Mutational analysis of a minibinder against a YCII-related protein

The target was a YCII-related domain-containing protein from the Terrabacteria group. Its site was a largely helical surface, where leucine, alanine and aromatic side chains lay among acidic ones. The starting minibinder, of 88 residues, approached it with its second and third helices and the loop between them.

Target sequence: MNQWLYRFTPGPRPELARGEGWTEADELVAAAHGEYLREAAEDGTVIMAGRSQDGVGPAMVVFAAADEADARAFMEGDPFVSSGLFGAELHPYRVAFWSNPAE

Starting binder sequence: SPDALAGRLFEAVLERVAERVRRRLGDVLTPEQIDSLYAILRRAAERGAKLERLSDEELVRVFREFLGNMESARARRAELRRKRRERR

A model of the two together, with the target as the first chain:
């Protein structure tokens, strides 16, 4: 199973990563980004999506895609990326270990 | 009660903004696209966005792109699941 990671990189307004300067339109983009990933996580395509809570660590998405072209299309379809609020970098990835949640 | 009134007012705001988007998009949206529209608007409001302050032009630009992105991603995910089943 081919797995991929993208991590977000600063866009043209780096203060957004610090929680500063968000307009109403930016908040709508963030909401769309959230829904984009929620749907993909629900069907298991997104394995995890998360961000650091310390203000300096990464925000990233680990997901499944058949090949690099499909992986890049998924990354570029993320509203944070397609809107230009943030950039992103794509890497081939391997989830080596995963804990089973108690459900 | 005040809580029930506040809930109805919130839903009325969402409906008003959603109608502005639907009217300006000019297309007949699928039920799935409509669900996405409301889910996104609700999530934005929960983040504290003042949705009525956005112009029709900003709303339409953002939603036209995002609904397209979501549909494309849904299609890719469905194809991936189909291929996995066929290999078994």
């Amino acid at each position: 199973m081919n797995q991929w990671l993208y991590r977000f990189t600063p866009g043209p307004r780096p203060e957004l990563a610090r929680g500063e300067g968000w307009t109403e339109a930016d908040e709508l983009v963030a909401a769309a980004h959230g829904e984009y990933l929620r749907e993909a996580a629900e069907d298991g395509t997104v394995i995890m999506a998360g961000r650091s809570q310390d203000g300096v660590g990464p925000a990233m998405v680990v997901f499944a895609a058949a090949d690099e072209a499909d992986a890049r299309a998924f990354m570029e379809g993320d509203p944070f990326v397609s809107s230009g609020l943030f950039g992103a970098e794509l890497h081939p990835y391997r989830v080596a270990f995963w804990s089973n949640p108690a459900e | 009660s005040p809580d029930a009134l506040a809930g109805r007012l919130f839903e009325a705001v969402l409906e008003r903004v959603a109608e502005r988007v639907r009217r300006r998009l000019g297309d007949v949206l699928t039920p799935e696209q409509i669900d996405s529209l409301y889910a996104i608007l609700r999530r934005a409001a929960e983040r504290g966005a003042k949705l009525e302050r956005l112009s029709d032009e900003e709303l339409v630009r953002v939603f036209r792109e995002f609904l397209g992105n979501m549909e494309s991603a849904r299609a890719r995910r469905a194809e991936l699941r189909r291929k996995r089943r066929e290999r078994r």

Every structure, and every gain, loss or lack of change described here, was estimated by computation rather than measured. Each candidate was made from, and compared with, the best design so far. All mutations were in the binder.

Mutation of lysine 83 to alanine was predicted to leave binding unchanged. Neither side chain, on the third helix, made steady contact with the target, and the starting design was retained.

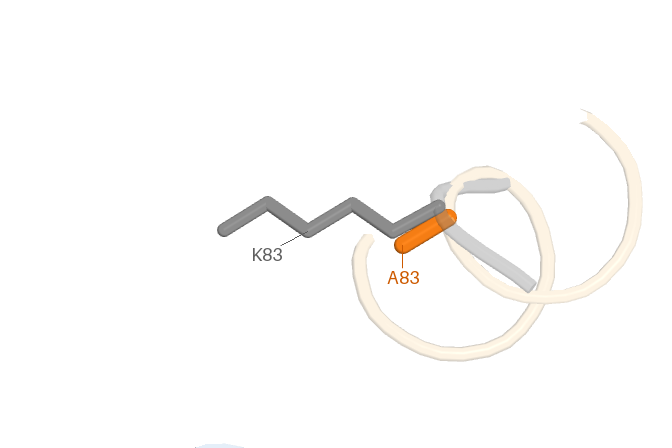
Lysine 83 to alanine, old side chain gray and new orange; target residues, blue in close-ups, are too distant to appear here. Each close-up shows one of several predicted models, with close polar atoms joined by dashes; the description keeps to bonds found in a majority of the models.

The arginine 53 to serine mutant also appeared equivalent in the predictions. Both residues only grazed target Glu24 from the loop, so the positive charge had probably contributed little.

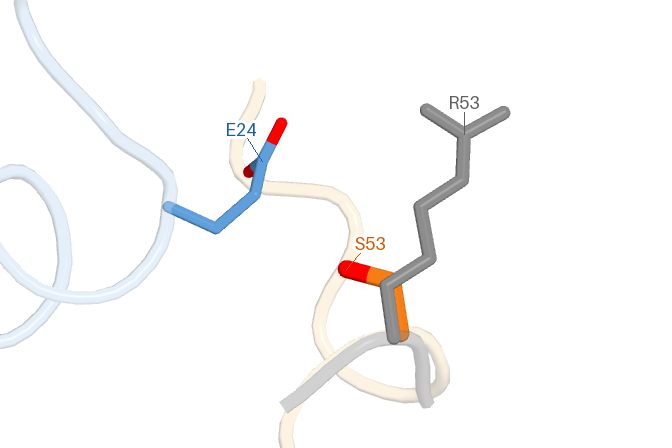
Arginine 53 to serine, with target Glu24.

For arginine 53 to lysine together with alanine 73 to tryptophan, the predicted direction of binding was upward. Lys53 packed against target Glu24. On the third helix, Ala73 had touched target Tyr36 and Phe74, whereas the tryptophan lay against Thr45, Asp70 and Phe74. Binder Ser36 also gained a hydrogen bond to target Glu39. The large ring plausibly filled unused space, although neither mutation was tested alone. Both were carried forward.

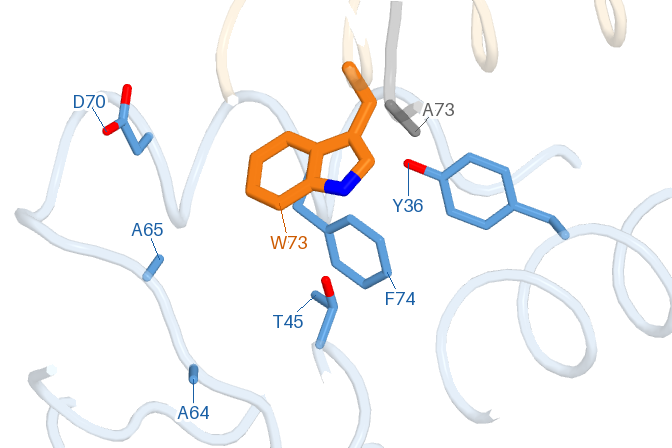
Alanine 73 to tryptophan, with target Tyr36, Thr45, Asp70 and Phe74.

With phenylalanine 66 to leucine, the binder was expected to bind less tightly. The ring, on the third helix, had covered target Ala32, Glu35 and Tyr36. Leucine reached Leu28 and Ala32 instead, the pose shifted, and binder Ile40 lost target Ala31 and Glu35. Hydrophobicity alone seemed insufficient here.

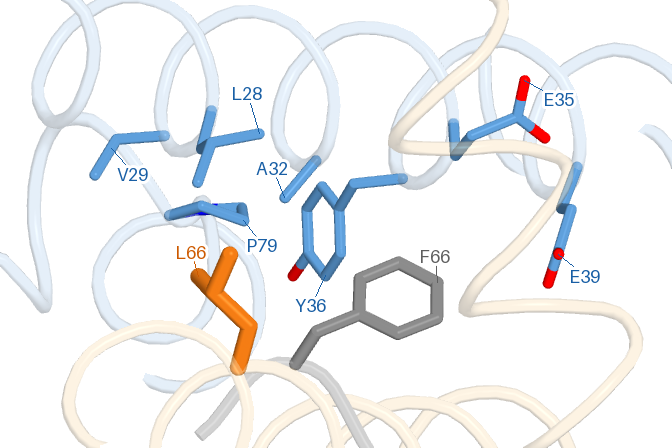
Phenylalanine 66 to leucine, with target Leu28, Ala32, Glu35 and Tyr36.

Mutation of arginine 47 to tyrosine, on the second helix, had no appreciable predicted effect. Arginine had packed on target Glu27 and Ala30 and formed a salt bridge with Glu27. Tyrosine lay on Ala30 and Ala31, so either the new packing compensated or the salt bridge was worth little.

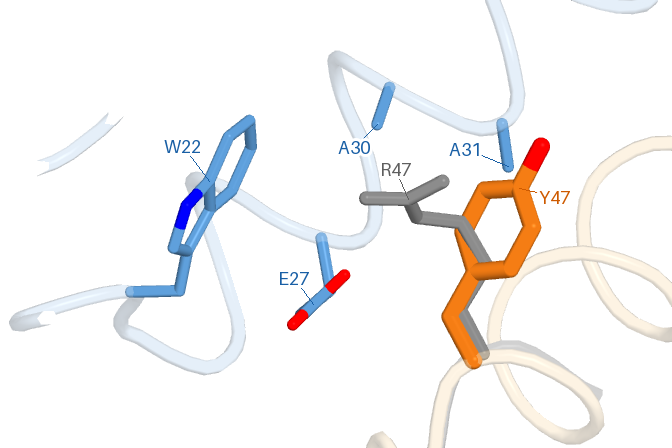
Arginine 47 to tyrosine, with target Glu27, Ala30 and Ala31.

The mutant combining leucine 54 to asparagine and arginine 74 to tyrosine appeared, in the predictions, a step backward. In the loop, Asn54 hydrogen-bonded to the backbone of target Ala25 but placed a polar group against Leu28, where leucine had packed. On the third helix, Tyr74 gave up the salt bridge to target Glu39. Either change could have been responsible.

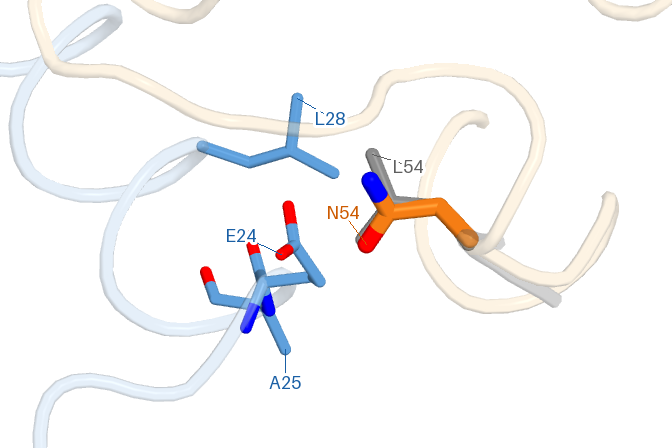
Leucine 54 to asparagine, with target Glu24, Ala25 and Leu28.

For arginine 84 to lysine, computed binding moved in neither direction. Both side chains carried a positive charge and only brushed target Met1 from the end of the third helix.

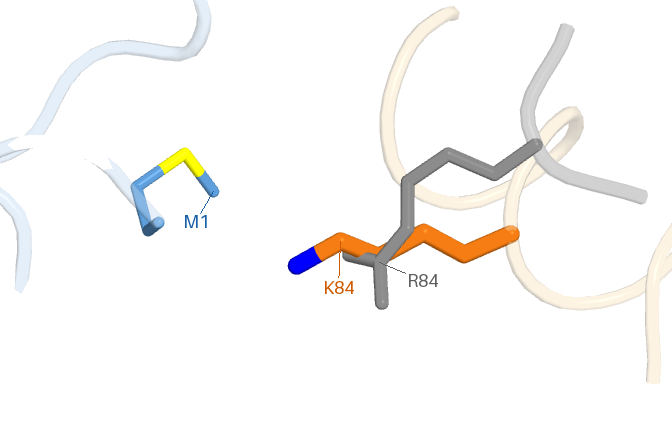
Arginine 84 to lysine, with target Met1.

With glutamate 65 to aspartate, the binder was expected to bind about as tightly. The shorter acid, on the third helix, no longer packed on target Ser82 but kept the hydrogen bond to it, which may have been the more useful interaction.

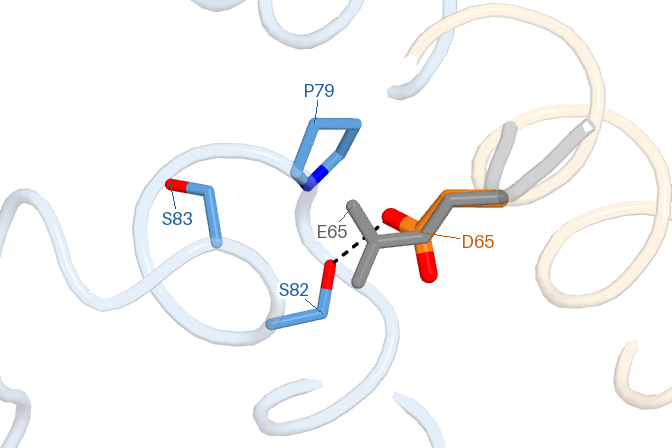
Glutamate 65 to aspartate, with target Pro79, Ser82 and Ser83.

Mutation of arginine 47 to glutamine was predicted to make little difference. Glutamine lost the salt bridge and made only marginal contact with target Glu27, Ala30 and Ala31. As with tyrosine, the charge seemed dispensable, perhaps because water competes effectively for exposed ion pairs.

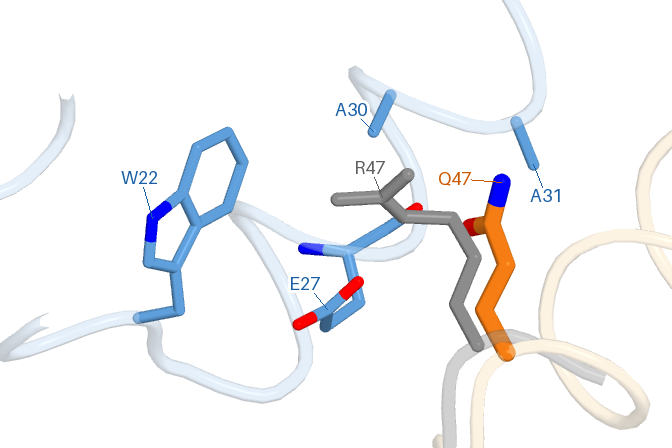
Arginine 47 to glutamine, with target Glu27, Ala30 and Ala31.

The phenylalanine 63 to glutamate mutant appeared far poorer in the predictions. No reliable bound arrangement emerged, a result that the ring's slight contact with target Leu28 did not explain. Phe63, on the third helix, may have supported the binder's own core, where a charge would be costly.

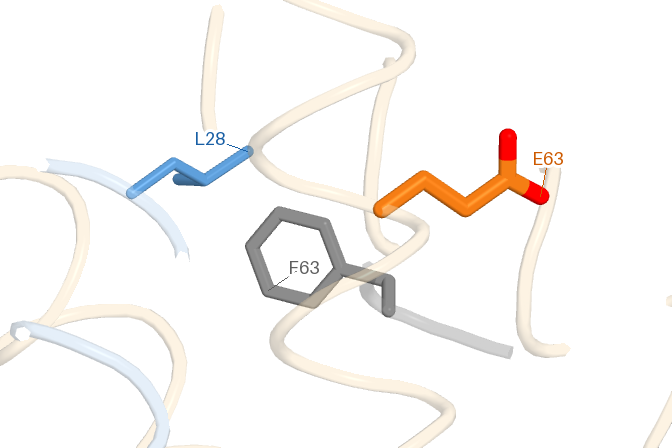
Phenylalanine 63 to glutamate, laid onto the earlier design's pose, with target Leu28.

For arginine 47 to isoleucine with glutamate 65 to histidine, predicted binding fell sharply. Ile47 kept the packing on target Glu27 and Ala30 without the salt bridge. His65 lost the hydrogen bond to target Ser82, and neighboring Phe66 left target Glu35 and Tyr36 for Val29 and Pro79. The earlier tolerance at position 47 cast suspicion on the histidine, but did not isolate it.

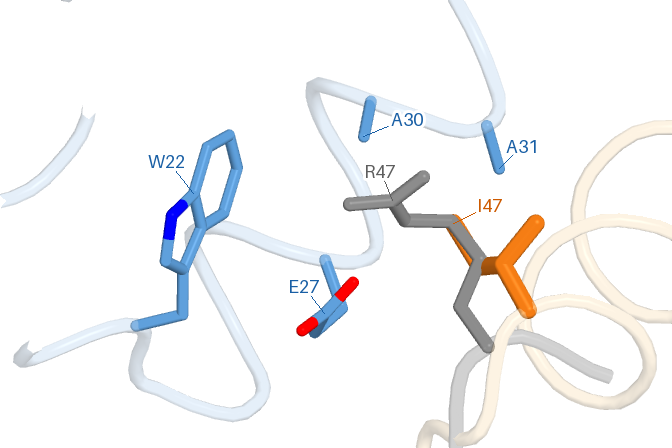
Arginine 47 to isoleucine, with target Glu27, Ala30 and Ala31.

With arginine 43 to glutamate and leucine 54 to glutamate, the binder was expected to bind much less tightly. On the second helix, Arg43 had packed on target Ala31 and Gly34 and formed a salt bridge with Glu35; its replacement kept only Ala31. Glu54 retained target Leu28 but lost Glu24 and Ala25. Added negative charge probably suited this acidic surface poorly.

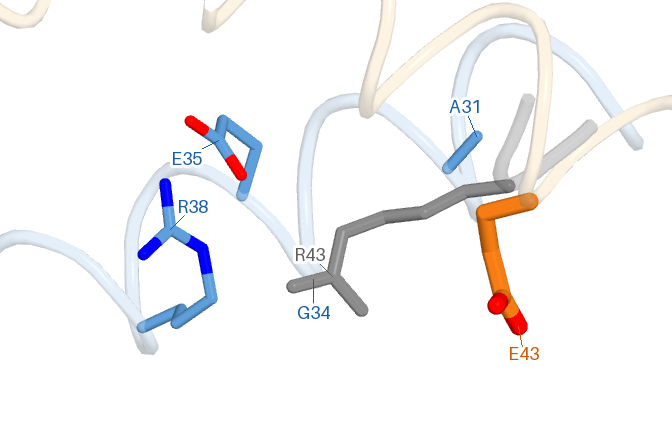
Arginine 43 to glutamate, with target Ala31, Gly34, Glu35 and Arg38.

Mutation of lysine 53 to histidine and asparagine 69 to leucine was predicted to reduce binding greatly. His53 lost target Glu24. On the third helix, Asn69 had hydrogen-bonded to target Ser82 and the backbone of Gly77, whereas leucine, lacking a polar group, made no steady contact. Since position 53 had earlier accepted serine, the lost asparagine was the likelier cause, though unproven.

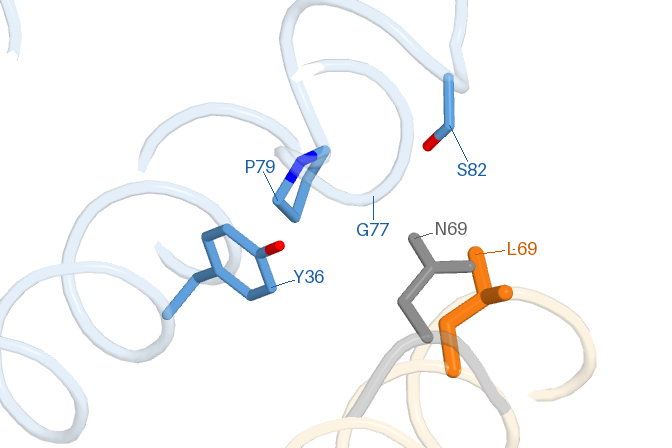
Asparagine 69 to leucine, with target Gly77, Pro79 and Ser82.

The mutant carrying leucine 41 to aspartate and arginine 43 to glutamine appeared to be a severe computed setback. The complex could not be modelled with confidence. Leu41 had only skimmed target Leu28, so aspartate may have disturbed the second helix itself, while glutamine removed the charge that had paired with target Glu35.

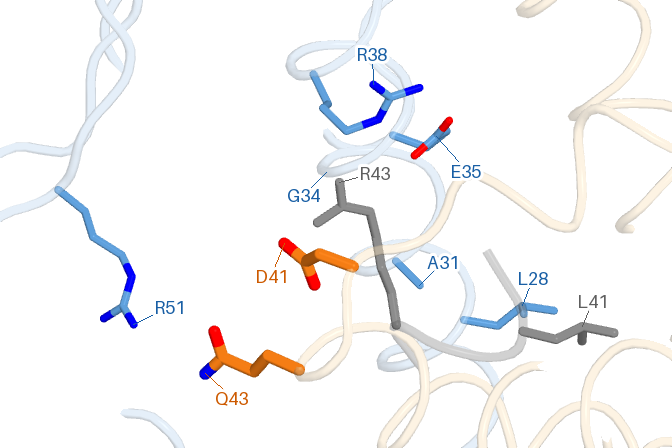
Leucine 41 to aspartate and arginine 43 to glutamine, laid onto the earlier design's pose, with target Leu28, Glu35 and Arg38.

For arginine 76 to lysine, on the third helix, predicted binding stayed level. Lysine preserved the packing and salt bridge with target Asp70, and the lost contact with target Ala73 had no evident cost.

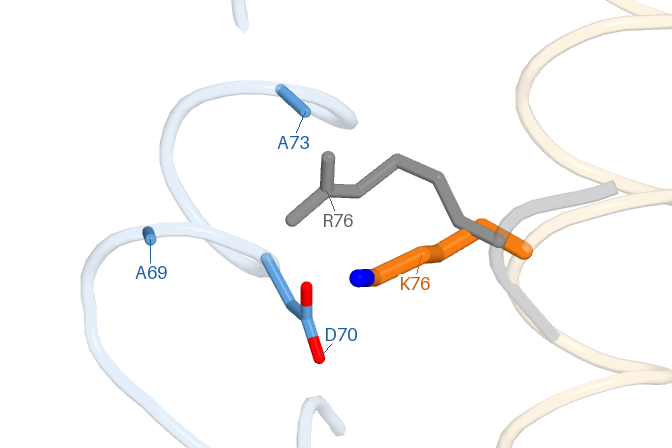
Arginine 76 to lysine, with target Ala69, Asp70 and Ala73.

With glutamate 32 to glutamine and phenylalanine 66 to tyrosine, the binder was expected to bind just as tightly. On the second helix, Gln32 replaced a like-charge approach to target Glu39 with a hydrogen bond. Tyr66 kept the ring's packing and also bonded to Glu39. These bonds brought no net gain, possibly because they merely replaced bonds to water, and the pair was not retained.

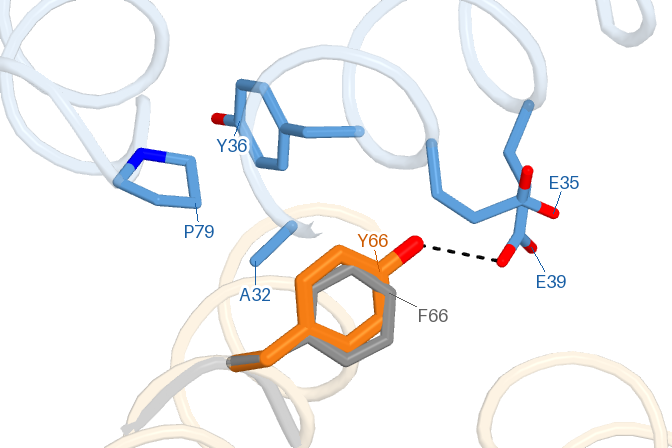
Phenylalanine 66 to tyrosine, with target Ala32, Glu35, Tyr36 and Glu39.

Mutation of arginine 43 to phenylalanine and leucine 59 to tryptophan was predicted to weaken binding markedly. Phe43 packed on target Ala31, Gly34 and Glu35 but could form no salt bridge. Trp59, on the third helix, lay more closely against target Leu28, while binder Ala44 lost that residue and Leu54 and Glu58 lost target Ala25. Crowding, the missing charge or both may have contributed.

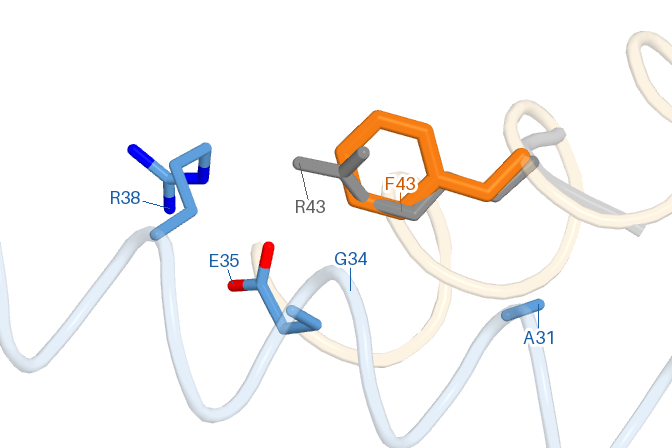
Arginine 43 to phenylalanine, with target Ala31, Gly34, Glu35 and Arg38.

The alanine 49 to glycine mutant appeared neutral in the predictions. This loop residue gave up packing on target Glu27, as did binder Arg47, and only grazed target Glu24. Close contact with Glu27 again seemed to matter little.

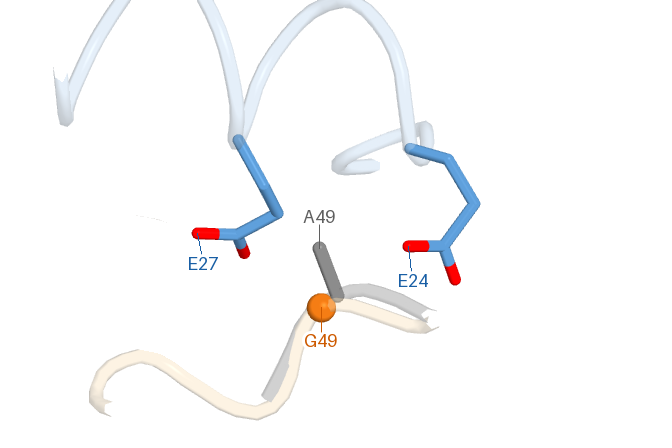
Alanine 49 to glycine, with target Glu24 and Glu27.

For arginine 76 to isoleucine, predicted binding rose. Isoleucine still packed on target Asp70 but lost the salt bridge and the contact with target Ala73, while binder Trp73 gained a hydrogen bond to target Thr45. The compact, branched side chain may have settled the tryptophan, one helical turn away, as the flexible arginine and lysine had not. The mutation was kept.

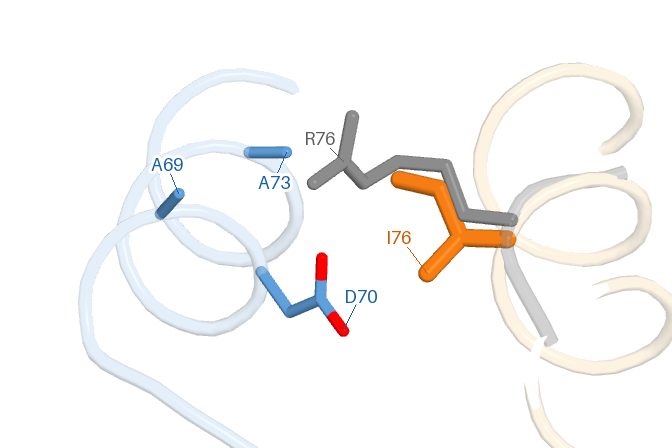
Arginine 76 to isoleucine, with target Ala69, Asp70 and Ala73.

This candidate was the best overall, with a confidently modelled interface and better predicted binding than the start. It carried lysine 53, tryptophan 73 and isoleucine 76.

Final binder sequence: SPDALAGRLFEAVLERVAERVRRRLGDVLTPEQIDSLYAILRRAAERGAKLEKLSDEELVRVFREFLGNMESWRAIRAELRRKRRERR

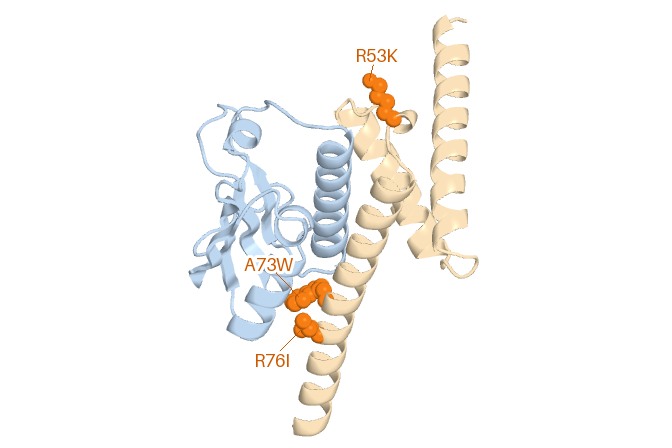
The final complex, target pale blue and binder pale orange, with side chains differing from the start as orange spheres.

Taken together, the predictions favored an aromatic ring at binder position 66 over target Ala32, Glu35 and Tyr36, and a compact hydrophobic residue at 76 beside target Asp70. They also favored retaining phenylalanine at 63. Evidence from paired mutations, and therefore less certain, supported tryptophan at 73 against target Thr45 and Phe74, and leucine at 54 against target Leu28.

Among the binder's polar residues, the predictions favored an acid at 65 and asparagine at 69 near target Ser82 and Gly77, and arginines at 43 and 74 facing target Glu35 and Glu39, although none of these interactions was removed in isolation. Binder positions 47, 49, 53, 83 and 84 tolerated the single mutations tried, and salt bridges to target Glu27 and Asp70 seemed dispensable. The predictions argued against leucine at 66 and, with varying certainty, against extra bulk at 59 and acids in place of the hydrophobic residues at 41, 54 and 63.